The target was an archaeal HTH arsR-type domain-containing protein.

Target sequence: MNYFICMDYDMLAFVKDGKYRIKVLQYLRDNPRLSSEIASYLAIKPASTSRILRDLKDKGLVNSISENTRTVLYSLSDKGKKILEVLK

Starting nanobody binder, numbered sequentially along the chain: QVQLVESGGGVVQAGGSLRLSCAASGSLSNIKFYAWYRQAPGNVRRLVAAIGARNGGANYEDSVRGRFTISRDNAENTVSLQMNSLKPEDTAIYYCNVIEQRPGTGLSPYSWGQGTQVTVSS

This is the structural model for those sequences.
Amino acid sequence: MNYFICMDYDMLAFVKDGKYRIKVLQYLRDNPRLSSEIASYLAIKPASTSRILRDLKDKGLVNSISENTRTVLYSLSDKGKKILEVLK
Amino acid sequence: QVQLVESGGGVVQAGGSLRLSCAASGSLSNIKFYAWYRQAPGNVRRLVAAIGARNGGANYEDSVRGRFTISRDNAENTVSLQMNSLKPEDTAIYYCNVIEQRPGTGLSPYSWGQGTQVTVSS
Repeated sequence: MNYFICMDYDMLAFVKDGKYRIKVLQYLRDNPRLSSEIASYLAIKPASTSRILRDLKDKGLVNSISENTRTVLYSLSDKGKKILEVLK
Repeated sequence: QVQLVESGGGVVQAGGSLRLSCAASGSLSNIKFYAWYRQAPGNVRRLVAAIGARNGGANYEDSVRGRFTISRDNAENTVSLQMNSLKPEDTAIYYCNVIEQRPGTGLSPYSWGQGTQVTVSS
């Protein structure tokens, strides 16, 4: 069975349903980004950015490490990379 | 300004190990993360591992998780990358750098070093 096809239906719907979800994943494709950098890139409020990132992390599409509550570094997970390959 | 010098690269057979080291000097107080990157031929430079400058929390690219360990030595201001179970796809130039929070950016290309070549033969 194609592992990719079987897993992707619910995840693809999730990624496509959010206004910014695909854009965030694409922004993380080549580089890690700070949460503040992502907020600036999307031109939206920090609270909205935090909600988007929490949802992506809960689905395992991004990883994070924090230095403190305001300084959080995000990177694309392996699952997130695979989803972007499908959406190309 | 921050100065970074990488060392420890070399040629090793698949399954082998190497330990990379990065000596950091200069104005280190604003650094939030230390990080190792790598650049394989024909590809962009990509994050391999990052470690928090104060809390020591670490994260890894999925392809190296469980095989590579990033660590800091506060006494010598060095960051190390222990690389075990090396594979041919780990062949790349490895760079260390720092991440500091500045308005509108999370990446700091302060003083990219020459890097250190890692070559894994099959």

All structures and binding effects here were computed rather than measured, and may be mistaken.

The first candidate carried N55S in the binder's CDR2, where N55 hydrogen-bonded to the backbone of target S66 and lay against target E67. The predicted effect on binding was favorable, and this candidate became the baseline, the design to beat. S55 kept those contacts and added hydrogen bonds to target E67, while binder A53 gained a backbone hydrogen bond to the same residue. The shorter side chain probably let the loop settle closer to the target's strand.

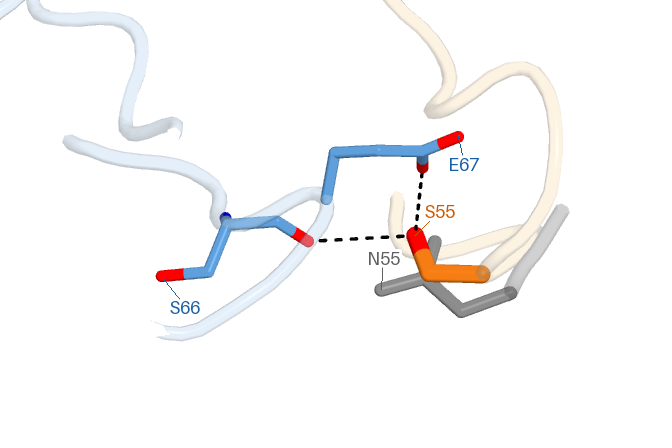
N55S beside target S66 and E67, with the old side chain in gray, the new one in orange and target residues in blue. Only one of the repeated predictions is pictured each time, with dashes for its possible hydrogen bonds; the description keeps to bonds found in a majority of the models.

G52A and G57A came next, at CDR2 glycines that only grazed target I65 and, for G52, E67. If both were made, binding would probably be improved, so both joined the baseline. A52 rested on target E67 and A57 on I65, while binder N59 shifted from target I65 to N63 and binder F33 lost its packing against E67. The methyl groups may have filled small gaps or steadied the loop, though their shares could not be separated.

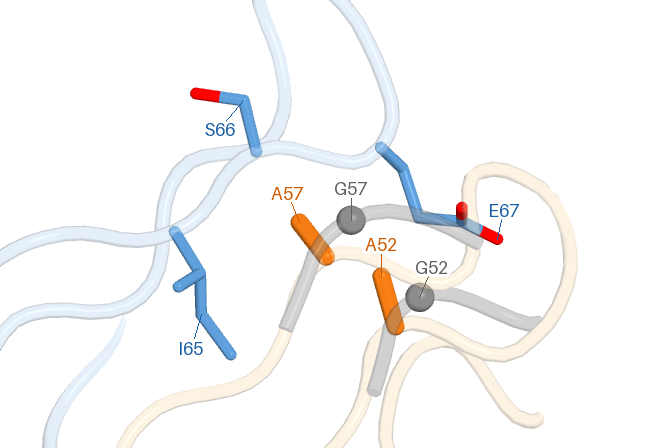
G52A and G57A with target I65, S66 and E67.

K32D was paired with S55H. In CDR1, K32 leaned on target T71, while S55 hydrogen-bonded to target S66 and E67. Predicted binding went sharply downward, and the baseline stayed. D32 still met T71 and H55 still bonded to E67, but the bond to the S66 backbone was gone. Histidine may have been too bulky there, or aspartate unwelcome near the acidic E67.

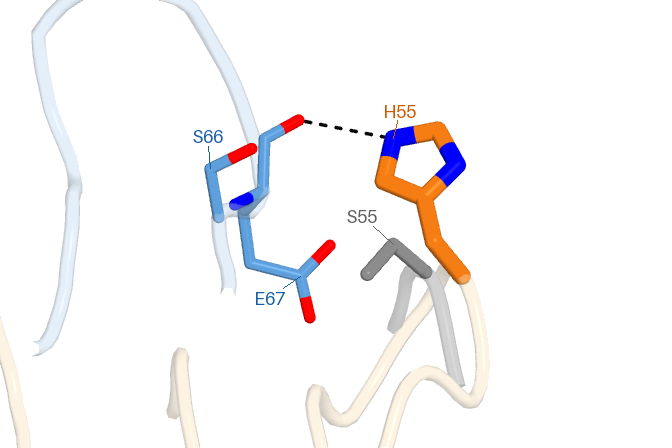
S55H with target S66 and E67.

K32Y and R54P replaced the lysine on target T71 and a CDR2 arginine that lay against target E67 and made a backbone hydrogen bond to it. The prediction for the pair: a far worse binder. No reliable pose emerged. Proline lacks a backbone NH and restricts loop shape, so it could have disrupted the pairing with E67, although the tyrosine may also have contributed.

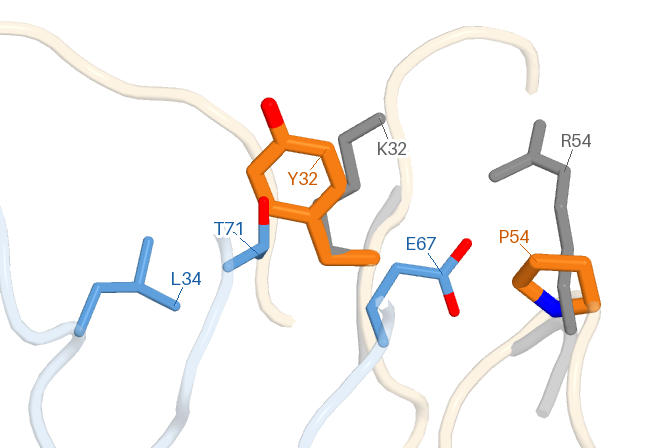
K32Y and R54P with target L34, E67 and T71.

A52N changed only the CDR2 alanine resting on target E67. This binder was predicted to hold the target much more loosely than the baseline did, and it could not be placed with confidence. The likeliest reading was that a space suited to a methyl group could not accommodate a larger, polar amide.

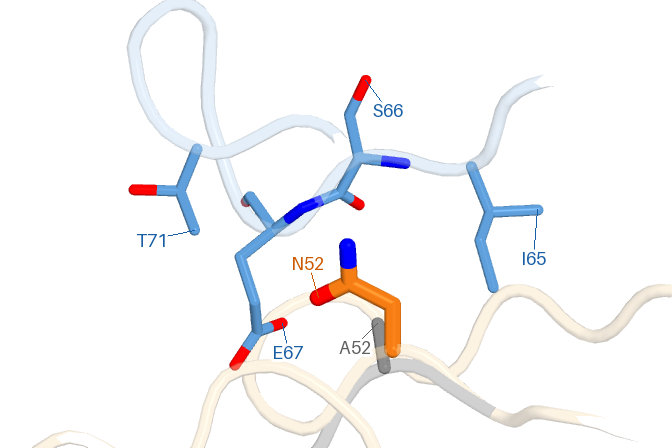
A52N, overlaid on the baseline pose, with target I65, S66, E67 and T71.

In CDR3, T105V and G106N altered residues that brushed target E37 and, for G106, L34. Relative to the baseline, the pair seemed to leave predicted complex formation unaffected, and it was not kept. Neither new residue made a lasting contact, suggesting that this part of the loop contributed little.

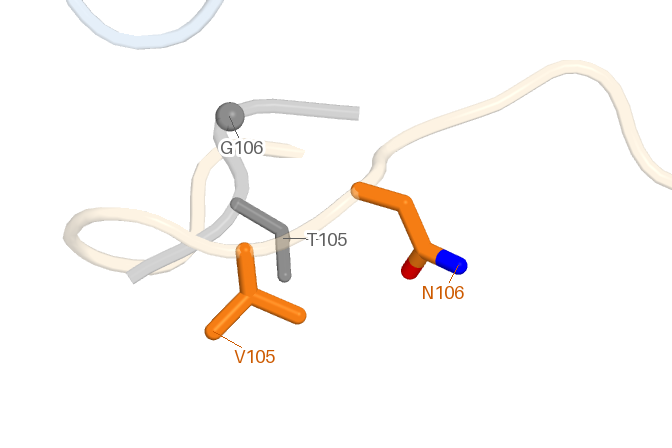
T105V and G106N, with the baseline binder overlaid on the new pose and no target residue near enough to draw.

E100D shortened a CDR3 residue at the fringe of target L34. Its computed effect on binding was essentially null, and E100 remained. D100 was just as marginal a contact, though binder Q101 gained packing against target T71. Keeping the charge while trimming a peripheral side chain apparently mattered little.

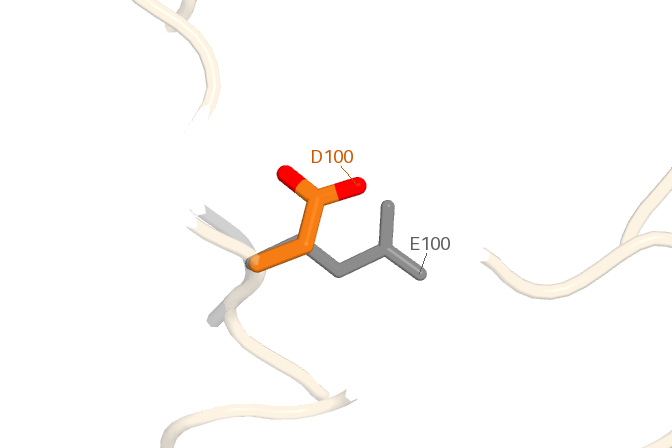
E100D, with no target residue near enough to draw.

N59Y replaced a CDR2 asparagine that touched target N63 and hydrogen-bonded to target S75. With this mutation, the model suggested, binding would be compromised, so it was dropped. The tyrosine spread over target P32, I65 and S75 but lost the hydrogen bond. Elsewhere, binder Y37 came away from target P32 and binder D62 from target D78. The ring may have gained its contacts by displacing the neighboring framework.

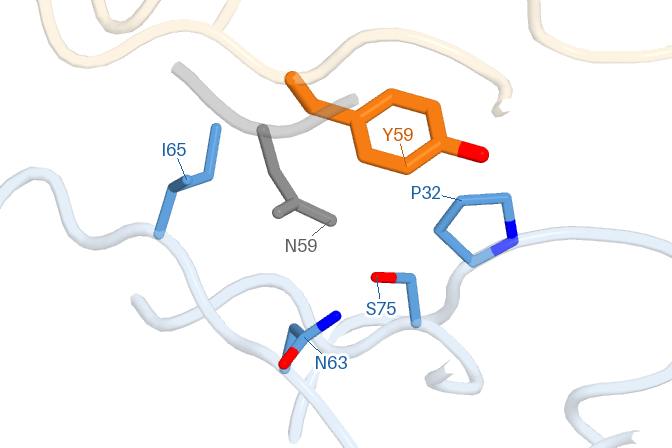
N59Y with target P32, N63, I65 and S75.

I99V removed a single carbon from a CDR3 residue seated on target L34 and L73. The direction of predicted binding was steeply downward, and isoleucine was retained. V99 still touched both leucines and binder Y110 gained a hydrogen bond to target E37, but binder L47 lost target P32. A looser hydrophobic fit was plausible, although these changes hardly explained so large a drop.

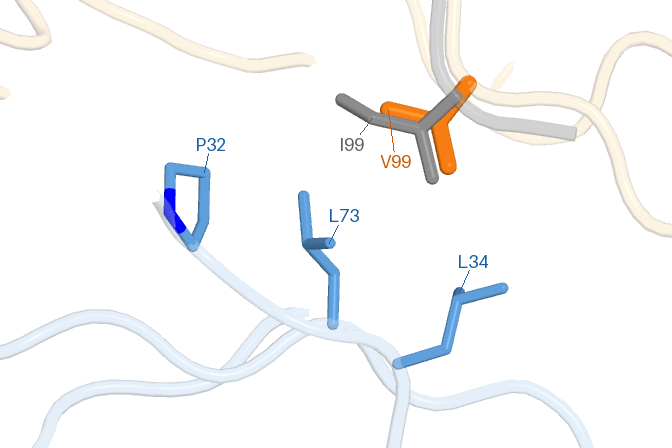
I99V with target P32, L34 and L73.

A53L and A58G changed CDR2 alanines in faint contact with target E67 and I65, respectively. The computed result: a worse binder, which was set aside. Both new residues remained peripheral, while binder F33 lost its contact with target S66. Glycine might have loosened the loop, or leucine suited the acidic surroundings poorly, but the contacts did not settle the matter.

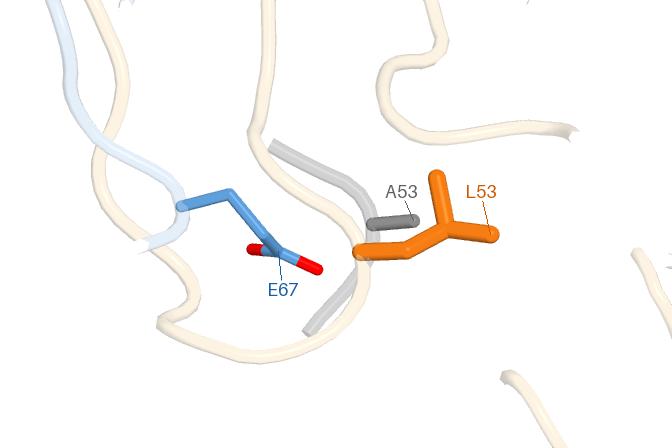
A53L with target E67.

F33S was combined with A52T. In CDR1, F33 covered target L34, I65, S66, T71 and L73, while A52 sat against target E67. This candidate was expected to bind far more loosely than the baseline, and it yielded no trustworthy pose. Serine would leave a largely hydrophobic patch uncovered, and branched threonine could crowd position 52. Either might have been enough.

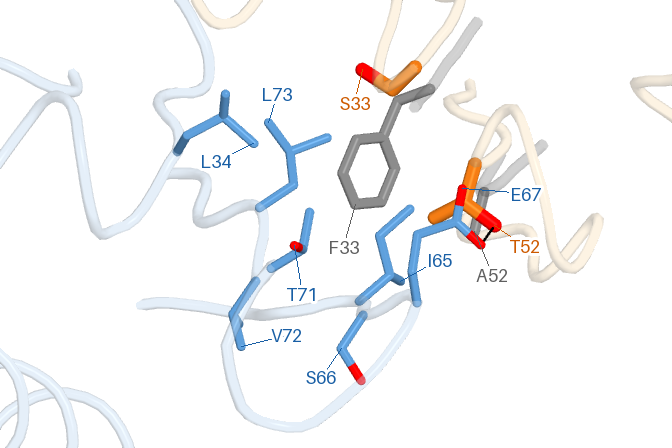
F33S and A52T with target L34, I65, S66, E67, T71, V72 and L73.

F33M and G106A replaced that same phenylalanine and the CDR3 glycine that skimmed target L34 and E37. Compared with the baseline, they appeared in the model to strongly disfavor complex formation, and the pose was again uncertain. Since position 106 had already tolerated asparagine, suspicion fell mainly on F33M. Methionine is hydrophobic, but its flexible chain probably could not stand in for a broad, flat ring.

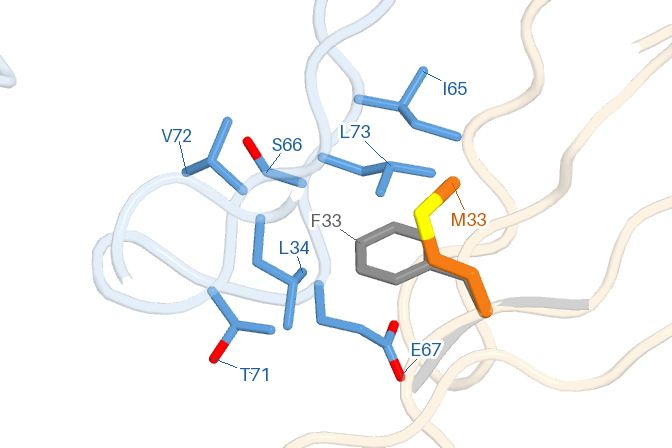
F33M, overlaid on the baseline pose, with target L34, I65, S66, E67, T71, V72 and L73.

K32R and N59G changed the lysine on target T71 and the asparagine contacting target N63 and S75. Their joint effect on predicted binding was about neutral, and neither was adopted. R32 still met T71, whereas G59 only grazed target I65. Binder F33 and S55 lost their contacts with target S66, and binder A57 slipped off I65. Unless arginine compensated, the S75 hydrogen bond was dispensable, which suggested that bulk had been the trouble with N59Y.

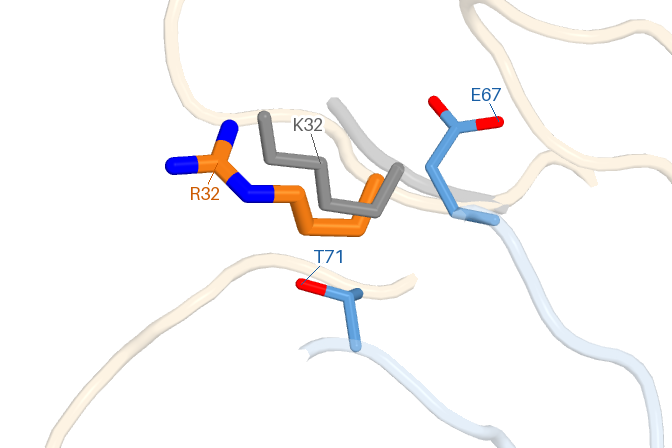
K32R with target E67 and T71.

A50R and G104L enlarged a CDR2 alanine just within reach of target I65 and L73, and a CDR3 glycine with no stable target contact. Were both made, binding would probably be severely compromised, and the model found no dependable pose. Arginine would push a long, charged chain toward a hydrophobic surface, a plausible cause, though losing the glycine might also have distorted CDR3.

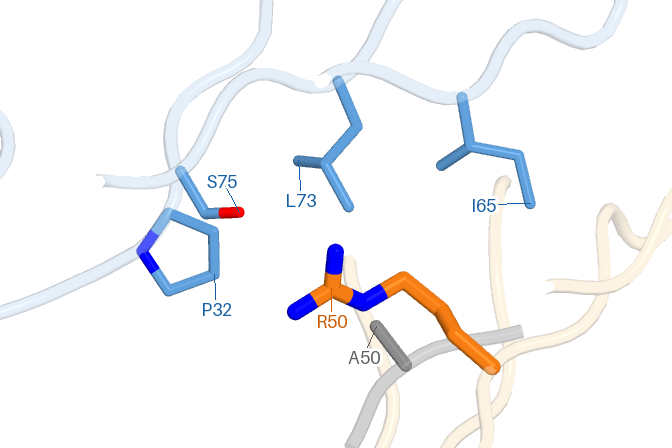
A50R with target P32, I65, L73 and S75.

T105R and G106K put positive charges at the CDR3 positions that lightly touched target E37 and, for G106, L34. Predicted binding moved in neither direction to speak of, so the baseline stood. R105 lay against E37 without forming a salt bridge, and K106 found no steady partner. Opposite charges at an exposed edge probably offered little, since water competes well for them.

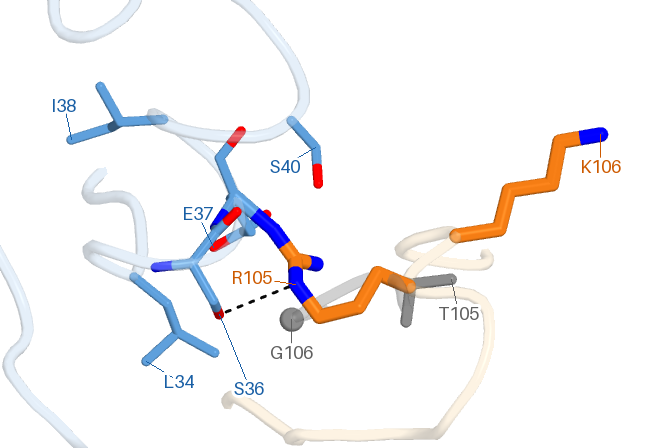
T105R and G106K with target L34, S36, E37, I38 and S40.

A50F and A52R enlarged the CDR2 alanine near target I65 and L73 and the one on target E67. The forecast: a much worse binder, with no credible pose. Neither a hydrophobic ring near the aliphatic residues nor a positive charge near the glutamate made up for the added volume, it seemed. Crowding fitted every enlargement of these alanines, although position 50 was never changed alone.

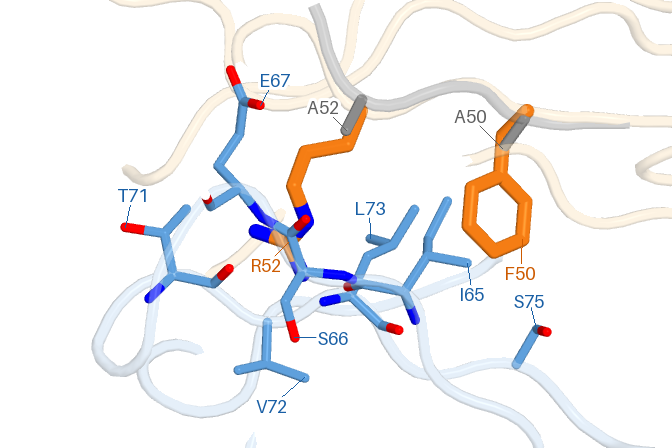
A50F and A52R, overlaid on the baseline pose, with target I65, S66, E67, T71, V72, L73 and S75.

A53K in CDR2 came with L107P in CDR3, where the old residues made only glancing contact with target E67 and E37, respectively. This binder was predicted to grip the target more tightly, and it became the baseline. K53 remained at the margin of E67, while P107 brushed target Y27, R33 and E37. Longer-range attraction to E67 or a stiffer CDR3 might have helped, but these light contacts did not explain the gain or assign it to either mutation.

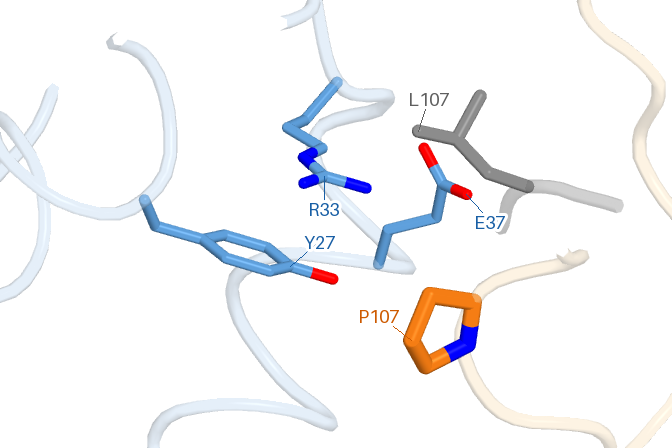
L107P, with the baseline binder overlaid on the new pose, beside target Y27, R33 and E37.

Y110F removed the hydroxyl from a CDR3 tyrosine that rested on target N31 and hydrogen-bonded to the backbone of target P32. Against the new baseline, it seemed to leave predicted complex formation much the same, and Y110 stayed. F110 kept the N31 contact without the hydrogen bond, implying that the bond added little.

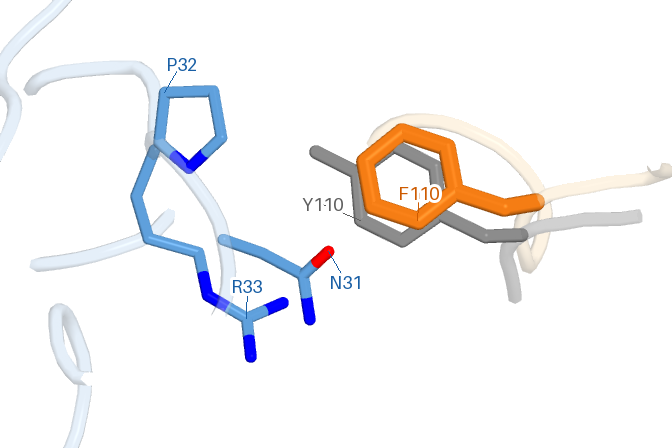
Y110F with target N31, P32 and R33.

The best design overall carried G52A, A53K, N55S, G57A and L107P. It was predicted to bind far better than the starting nanobody, with a confidently modelled interface.

Final sequence: QVQLVESGGGVVQAGGSLRLSCAASGSLSNIKFYAWYRQAPGNVRRLVAAIAKRSGAANYEDSVRGRFTISRDNAENTVSLQMNSLKPEDTAIYYCNVIEQRPGTGPSPYSWGQGTQVTVSS

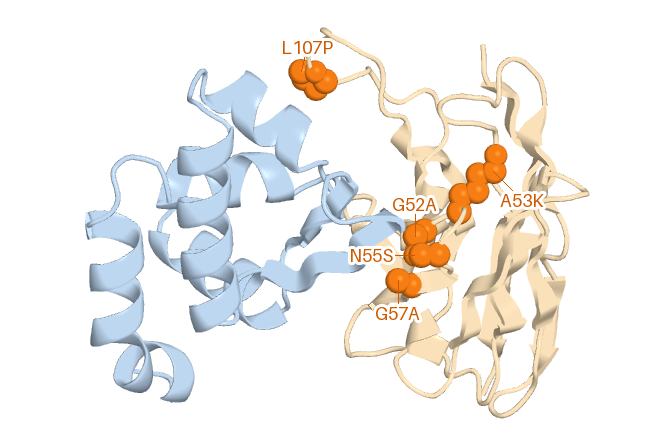
The final complex, with the target in pale blue, the binder in pale orange and side chains that differ from the start as orange spheres.

The predictions favored a binder that covered the target's hydrophobic patch at L34, I65 and L73 with closely fitting side chains: an aromatic ring at binder position 33 and isoleucine, rather than valine, at 99. Along the target's I65–E67 strand, they favored small CDR2 residues, with alanine at 50, 52 and 57 and serine at 55, and hydrogen bonds to target S66 and E67 supported by the backbone of binder residues 54 and 55. Around this core, binder Y37 and L47 rested on target P32, a ring at 110 on target N31, and Q101 on target L34 and T71. Lysine or arginine suited binder position 32, and K53 and P107 were favored as a pair, while positions 100, 105 and 106 appeared permissive.

The predictions argued most directly against asparagine at binder position 52, tyrosine at 59 and shortening I99. With less certainty, because the mutations came in pairs, they also discouraged replacing F33, adding bulk at 50, 52 or 55, placing proline at 54 and putting an acidic residue at 32.